User: The target is a DUF6673 domain-containing protein from Lachnospiraceae.

Target sequence: MFEWNKEKFDFNFLNADIMKRFDAAEKTMWDGLSGYEKEHAPDGNLTADGVIAECSIIDTFFDDLFGEGTAGKMFTQEHDLGERVKAVKKLYRLREEQLKGHARAVDDITRLAQGK

Starting nanobody, numbered sequentially along the chain: QVQLQESGGGLVQAGGSLRLSCAASRSDDIIIRMNWYRQPPGMQRELVATIFYSGSTTYADSVKGRFTISRDRARNTVYLQMNSLKPEDTGVYYCNAQGFASDSPRILNYWGQGTQVTVSS

A model of the two together, with the target as the first chain:
């Protein structure tokens, strides 16, 4: 379960359909963020138009992953990149925790089968 | 900050193989994907292969089936196995890491120094 601003979204990265959606949305987002930053911020300087574009890319990522209108429910500030990046970070941490939890469960089953 | 160190470049005859390595320093930054780019002589840098934190991979059409990107999480190292090399694969190969800063809402884009690959006919 992914939560943001009291909104709850079903997220289980160990579900193959969810994993496929995440992987596709992730590729689209990072290609867009990389392409825009390279073209419009080669010096690392962000412009207002750049912030708006990057916000749109992240909004699309969440809509692709959780369904149309998701970003509108999540984000309280129009064109706030910081709010959006924090939400992406939280989602990536949740995915990492699910992957680690799976690895630990497999290890526990192996130890039980082997008697310690 | 993440620091990236490439190795494994060199001179090889067409049809040969090379394995590039990119060792990443440990950091609190969240690295989402690692890329290999190459810059052929006199040309612009181009994306060759990507590996995401999830393990998903993508490849440029020109290298599909010949190159394999992989990761050793324990060594914090990404590899590019290059098989069936062609003279057209000649160039400087760069490792690139993208992600989020641990201490700000900034998108990160780190580059290594590059390693030369030369494929002779």
């Amino acid at each position: 379960m992914f939560e943001w601003n009291k909104e709850k979204f079903d997220f289980n990265f160990l579900n193959a359909d969810i994993m496929k959606r995440f992987d596709a949305a992730e590729k689209t987002m990072w290609d867009g963020l990389s392409g825009y930053e390279k073209e419009h911020a080669p010096d690392g300087n962000l412009t207002a138009d750049g912030v708006i574009a990057e916000c749109s890319i992240i909004d699309t990522f969440f809509d692709d992953l959780f369904g149309e209108g998701t970003a509108g429910k999540m984000f309280t500030q129009e064109h706030d990149l910081g709010e959006r990046v924090k939400a992406v970070k939280k989602l990536y941490r949740l995915r990492e925790e699910q992957l680690k939890g799976h690895a630990r469960a497999v290890d526990d089953i192996t130890r039980l089968a082997q008697g310690k | 900050q993440v620091q990236l160190q490439e190795s494994g470049g060199g001179l090889v005859q067409a049809g040969g193989s090379l394995r590039l390595s990119c060792a990443a320093s440990r950091s609190d930054d969240i690295i989402i994907r690692m890329n290999w780019y190459r810059q052929p002589p006199g040309m612009q840098r181009e994306l060759v292969a990507t590996i995401f934190y999830s393990g998903s991979t993508t490849y440029a059409d020109s290298v599909k089936g010949r190159f394999t990107i992989s990761r050793d999480r324990a060594r914090n190292t990404v590899y590019l196995q290059m098989n069936s090399l062609k003279p057209e694969d000649t160039g400087v190969y760069y490792c690139n890491a993208q992600g989020f800063a641990s201490d700000s809402p900034r998108i990160l884009n780190y580059w290594g120094q590059g390693t030369q690959v030369t494929v002779s006919s």

Expert: Every structure and binding outcome here comes from computation rather than experiment.

User: The first mutant is F100R, in CDR3. The binder's F100 rests against target W30, V85, V88, K89 and Y92. Does this mutant bind more tightly than the starting design?

Expert: No, it is predicted to bind less tightly, and no reliable binding pose emerges. Arginine brings a positive charge to a largely hydrophobic patch beside target K89, which probably makes it a poor replacement for the ring. The starting design remains the current lead.

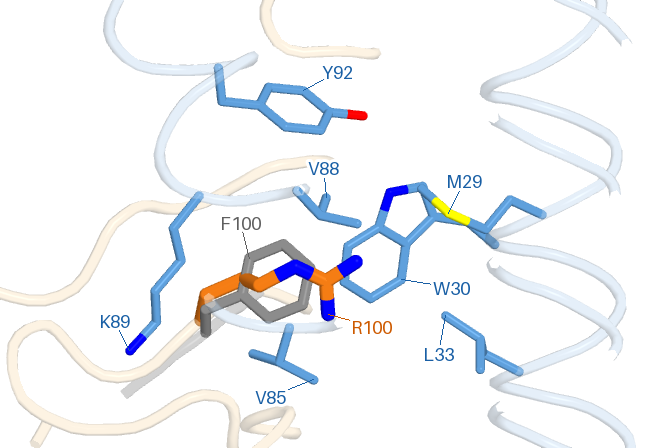
F100R laid onto the earlier design's pose near target W30, V85, V88, K89 and Y92, with the old side chain gray, the new one orange and target residues blue. Dashes in these pictures mark polar contacts in a single prediction; some don't hold up in repeat predictions, and the text doesn't count them.

User: The binder's S54, in CDR2, only grazes target D23, E26 and R95. Quick sanity check on S54D: gain, loss, or wash?

Expert: A predicted loss, with no dependable placement on the target. Aspartate could in principle pair with target R95, but repulsion from the acidic D23 and E26 may outweigh that.

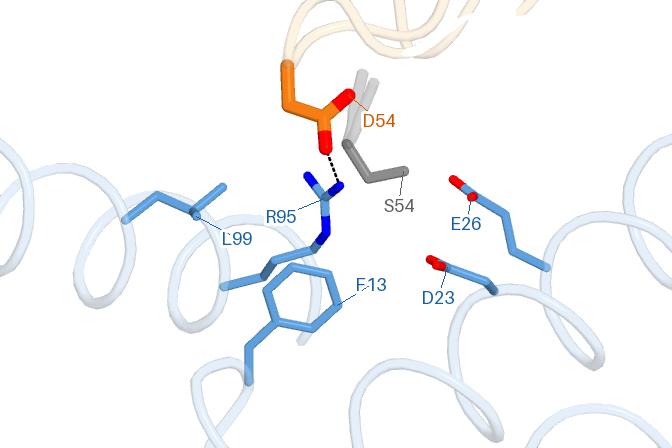
S54D with target D23, E26 and R95.

User: The binder's P105, in CDR3, sits against target G82. Could you help me understand how P105G affects recognition?

Expert: Recognition is predicted to suffer, and the pose becomes uncertain. Proline restricts the backbone while glycine frees it, so the substitution plausibly loosens the loop as well as removing a small packing surface.

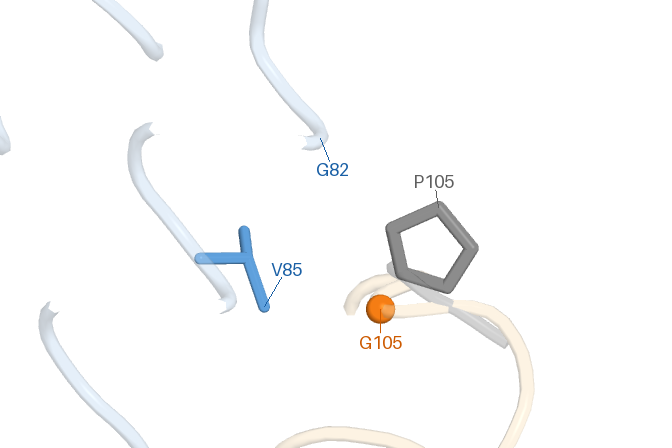
P105G with target G82 and V85.

User: The binder's Q98, in CDR3, lies against target W30 and hydrogen-bonds to S34. Predict the outcome of Q98F on complex formation.

Expert: Complex formation is predicted to be disfavoured, with no convincing arrangement of the two chains. Phenylalanine cannot make that hydrogen bond, and its rigid ring may be too bulky for the space beside target W30.

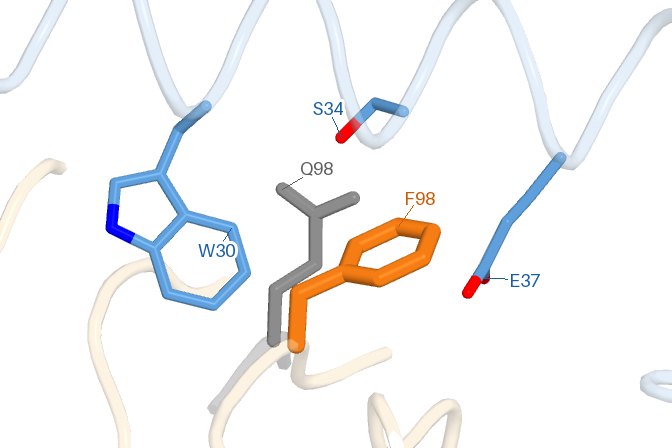
Q98F with target W30, S34 and E37.

User: Back to the binder's F100 and its contacts with target W30, V85, V88, K89 and Y92. Does F100S hurt binding?

Expert: Yes, it is predicted to hurt, and the binder has no trustworthy pose. Serine is small and polar, so it probably leaves bare the hydrophobic surface that the ring covers.

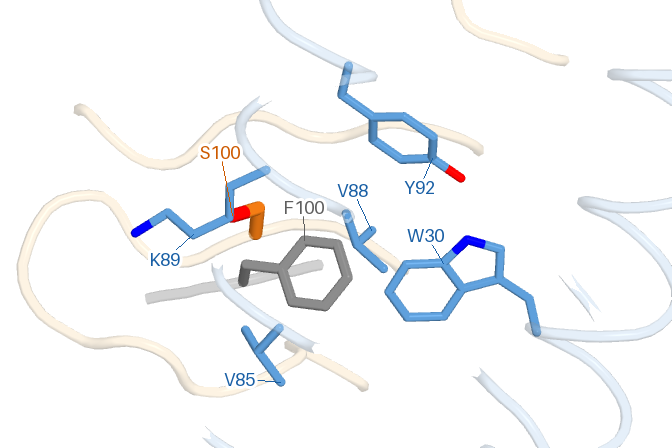
F100S with target W30, V85, V88, K89 and Y92.

User: F100Y adds a hydroxyl to the same ring, in the same patch around target W30, V85 and V88. Is that likely to be harmful?

Expert: Yes, likely harmful by the predictions, which again settle on no clear pose. Being aromatic is apparently insufficient. The hydroxyl may lack room or a hydrogen-bond partner among these nonpolar side chains.

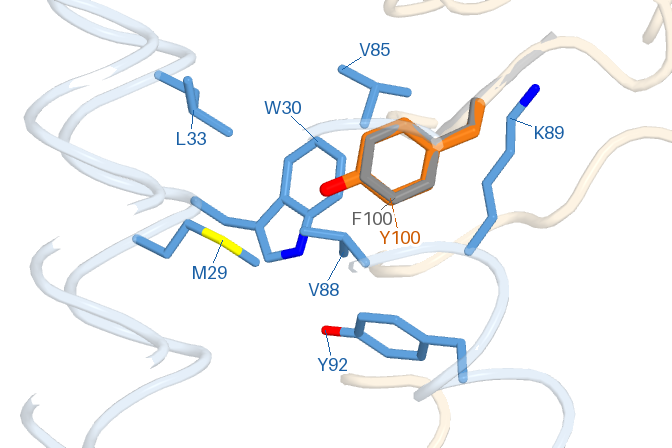
F100Y laid onto the earlier design's pose, with target M29, W30, L33, V85 and V88.

User: Q98A shortens the binder side chain that touches target W30 and bonds to S34. Does this mutant bind more tightly than the current lead?

Expert: No, about as tightly in the prediction, so it is not kept. Alanine still meets target W30 but loses the hydrogen bond. Meanwhile, binder I107 picks up contact with target E54, and binder N109 bonds to the backbone of target S34. These may compensate, and they suggest that phenylalanine's trouble here is bulk more than the missing bond.

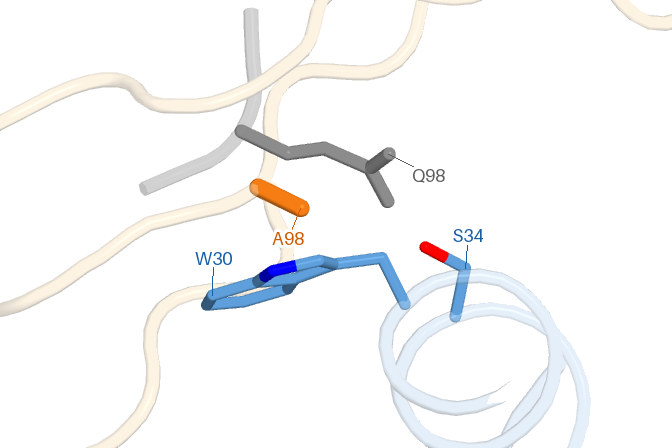
Q98A with target W30 and S34.

User: Next is S54E, where the binder's serine brushes target D23, E26 and R95. Gain, loss, or wash?

Expert: A loss in the model, with no reliable pose. Glutamate reaches farther than aspartate yet also does worse than serine, which points to negative charge near target D23 and E26 as the shared problem.

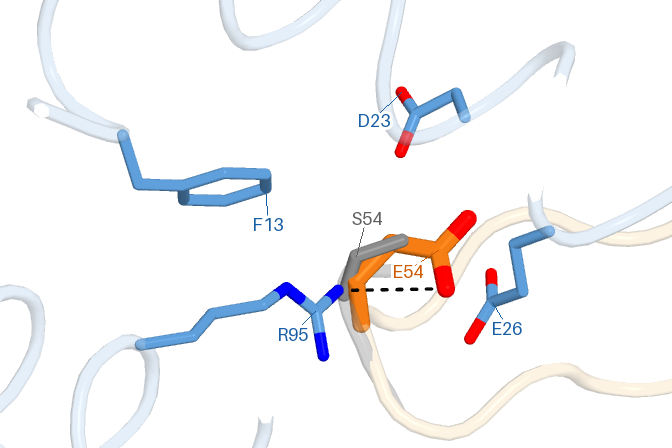
S54E with target D23, E26 and R95.

User: The binder's F52, in CDR2, leans on target E26 and K27. What does F52P do to recognition?

Expert: Predicted recognition looks essentially the same, and the current lead stands. Proline makes no lasting contact with the target, but the binder repositions and its S54 forms a hydrogen bond to target R95. That rearrangement may offset the lost ring in this design.

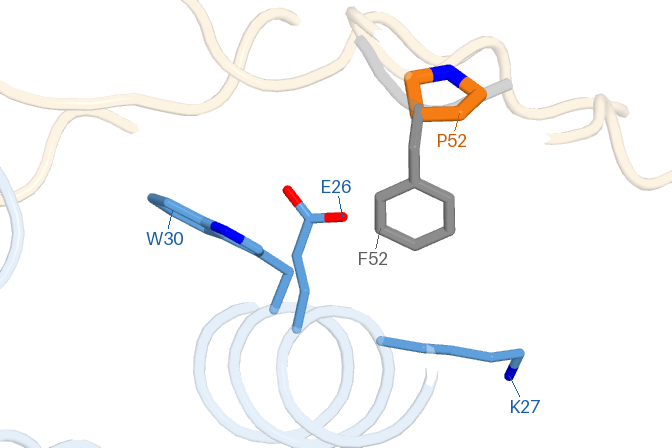
F52P with target E26, K27 and W30.

User: The binder's Y53, also in CDR2, both presses against target E96 and hydrogen-bonds to it. Predict the outcome of Y53T on complex formation.

Expert: Complex formation is predicted to be favoured, and this mutant becomes the current lead. Threonine gives up the contacts with target E96 and only skims R95, so the contacts do not explain the gain. Possibly a smaller side chain lets CDR2 sit more comfortably.

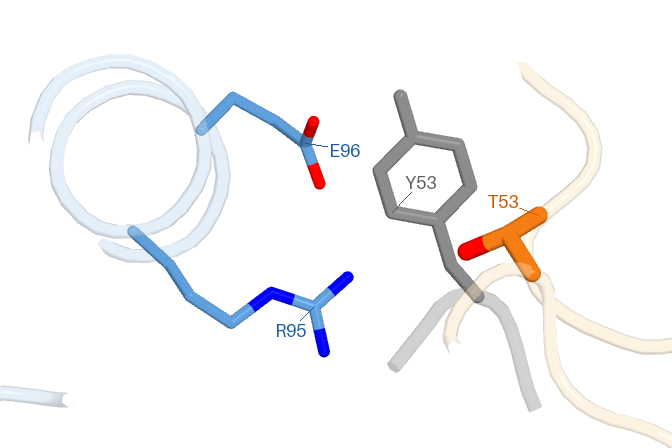
Y53T with target R95 and E96.

User: With Y53T in place, the binder's G99, in CDR3, makes only glancing contact with target W30. Does G99E hurt binding?

Expert: Yes, predicted binding is far worse, and no credible pose remains. Glutamate may crowd target W30, or the loop may need a backbone shape that favours glycine just before binder F100. A residue with little contact can still be hard to replace.

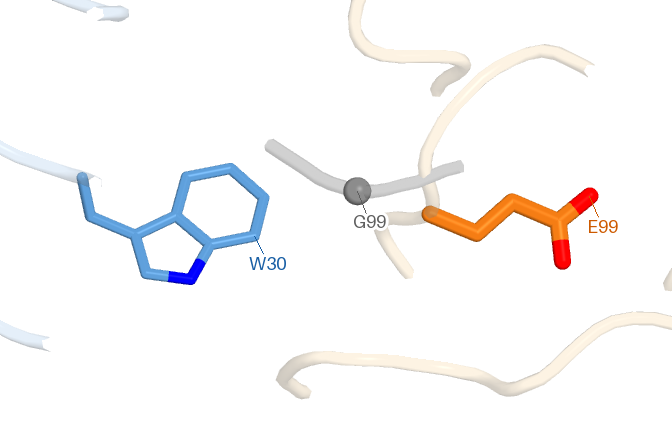
G99E with target W30.

User: The binder's N96, at the base of CDR3, has no consistent contact with the target. Is N96D likely to be harmful?

Expert: No, it is predicted to be roughly neutral, and it is not carried forward. Aspartate makes no stable contact either, although the pose moves. Binder I30 gains packing against target K89 and Y92, and binder I32 against target E26. In exchange, binder R33 and R45 lose hydrogen bonds to target W30 and K38 respectively, and binder T58 leaves target K27. The changes seem to cancel.

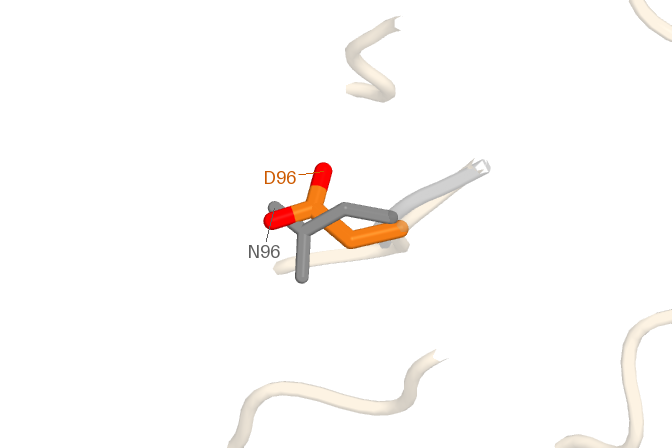
N96D with the old binder laid onto the new pose, and no target residue near enough to draw.

User: In the current lead, the binder's R33, in CDR1, lies against target W30, hydrogen-bonds to its backbone and to S34, and forms a salt bridge with D31. Does R33T bind more tightly?

Expert: Yes, it is predicted to bind far more tightly, and it becomes the current lead. Threonine keeps only the packing against target W30. The binder shifts, bringing its I30 onto target K89 and Y92 and its I32 onto target E26, while binder R45, T58 and Q98 lose their links to target K38, K27 and S34 respectively.

The long arginine may hold the binder away from a better fit despite its polar bonds. However, N96D produces similar packing with no predicted benefit, so those new contacts cannot be the whole explanation.

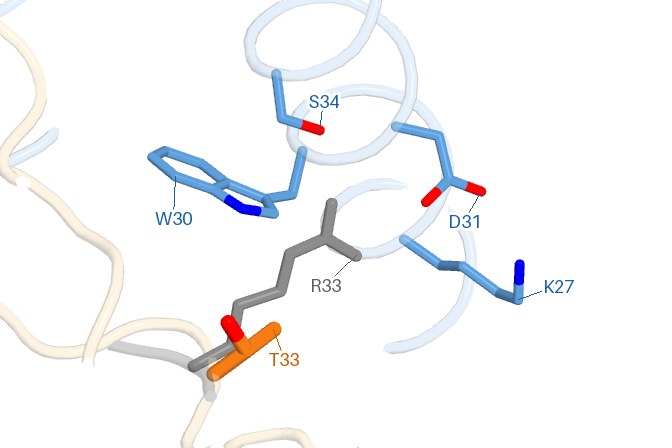
R33T with target K27, W30, D31 and S34.

User: The current lead now carries Y53T and R33T, and its I30, in CDR1, rests on target K89 and Y92. Is I30L a gain, a loss, or a wash?

Expert: A predicted gain, making it the new current lead. Leucine touches the same target residues, while binder T53 adds a backbone hydrogen bond to target E26 and binder P105 settles against target G82. Moving the side chain's branch point outward may let the neighbouring loops seat better.

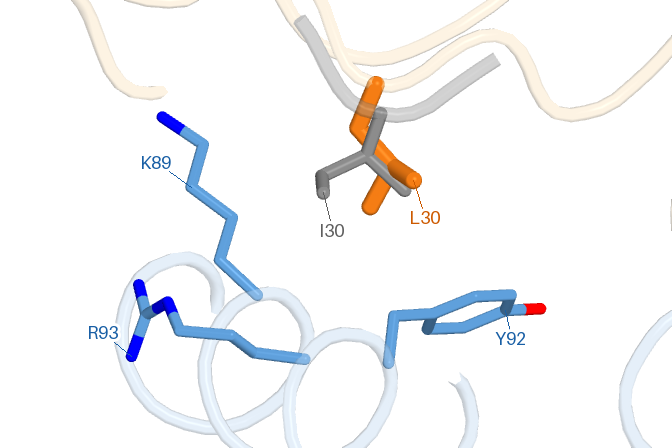
I30L with target K89, Y92 and R93.

User: In this design, the binder's F100 nestles among target M29, W30, L33, V85 and V88. How does F100L affect recognition?

Expert: Recognition suffers badly in the prediction. Leucine reaches target V85, V88 and K89 but no longer M29, W30 or L33. Farther away, binder T53 loses its bond and packing with target E26, and binder S54 loses target D23. Hydrophobicity alone seems insufficient, and the broad, flat ring is probably needed to span the pocket.

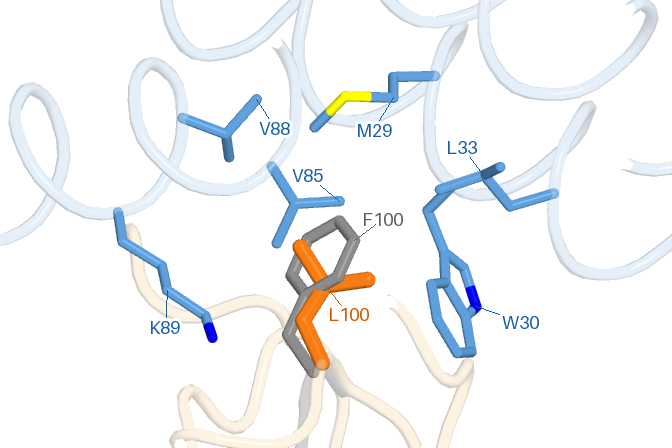
F100L with target M29, W30, L33, V85, V88 and K89.

User: The binder's I32, in CDR1, fits against target E26, W30 and Y92. Predict the outcome of I32L on complex formation.

Expert: Complex formation is predicted to be strongly disfavoured. Leucine retains target W30 and Y92 but misses E26, and binder T53 and S54 again come away from target E26 and D23. The swap that is predicted to help at binder position 30 does the opposite here, perhaps because isoleucine's branch near the backbone suits this space and supports CDR2.

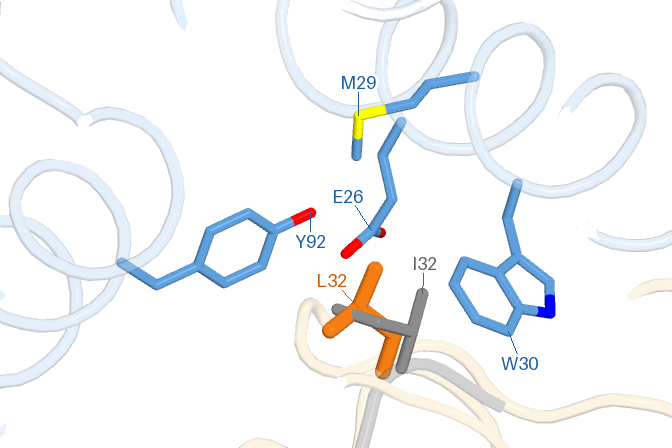
I32L with target E26, M29, W30 and Y92.

User: F100Q puts an amide where the binder's ring contacts target M29, W30, L33, V85 and V88. Does it hurt binding?

Expert: Yes, the predicted drop is large. Glutamine holds on to target L33 alone, and the pose changes. Binder L30 moves onto target V85 and V88, and the backbone of binder D28 bonds to target K89, but binder I32 leaves target Y92 and binder T53 leaves target E26. A polar side chain apparently cannot anchor this pocket.

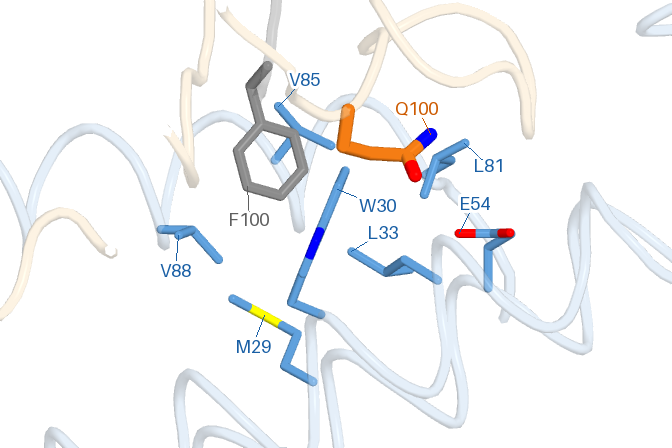
F100Q with target M29, W30, L33, V85 and V88.

User: The binder's F52 still lies along target E26 and K27. Is F52H likely to be harmful?

Expert: Yes, it is predicted to be very harmful. Histidine only just reaches target E26, binder T53 loses its hold on that residue, and binder R106 loses a salt bridge to target E54. The smaller, more polar ring may support CDR2 less well. Proline is tolerated here in the starting design, so the need for phenylalanine may depend on the pose and the other substitutions.

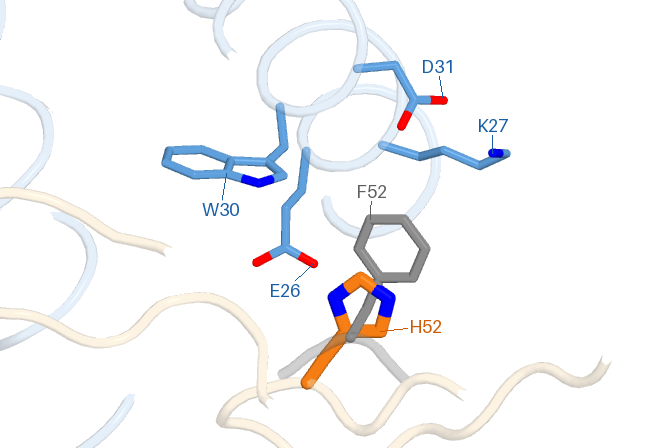
F52H with target E26, K27, W30 and D31.

User: Which design comes out best, and what does this target want from a binder?

Expert: The best carries I30L, R33T and Y53T. It is predicted to bind far better than the starting design, with a confidently modelled interface.

Final sequence: QVQLQESGGGLVQAGGSLRLSCAASRSDDLIITMNWYRQPPGMQRELVATIFTSGSTTYADSVKGRFTISRDRARNTVYLQMNSLKPEDTGVYYCNAQGFASDSPRILNYWGQGTQVTVSS

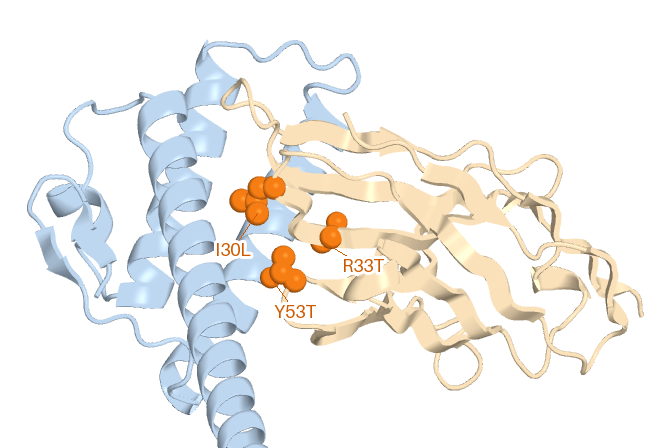
The final complex, with the target pale blue, the binder pale orange and the substituted side chains as orange spheres.

The predictions favour close nonpolar packing around target W30 and the helical surface bearing V85, V88, K89 and Y92. Binder F100 fills the pocket lined by target M29, W30, L33, V85 and V88, and every replacement tried does worse. Beside it, the binder does best with isoleucine at 32 against target E26, W30 and Y92, and leucine at 30 against target K89 and Y92.

Compact threonines are favoured at binder positions 33 and 53, even at the cost of the original polar bonds. In the final model, binder T33 touches target W30, while binder T53 hydrogen-bonds to target E26 and R95. Binder F52 is best retained against target E26 and K27.

The rest of CDR3 extends the interface. Binder P105 covers target L81, G82 and V85, and the backbones of binder A101 and S104 bond to target K89. Binder R106 forms salt bridges with target E37 and E54, and binder I107 meets target W30, L33 and E37, though neither is tested by substitution.

On the binder, the predictions argue against acidic residues at 54, a bulky ring at 98, glutamate in place of G99, glycine in place of P105, histidine at 52, and even close relatives of I32 and F100.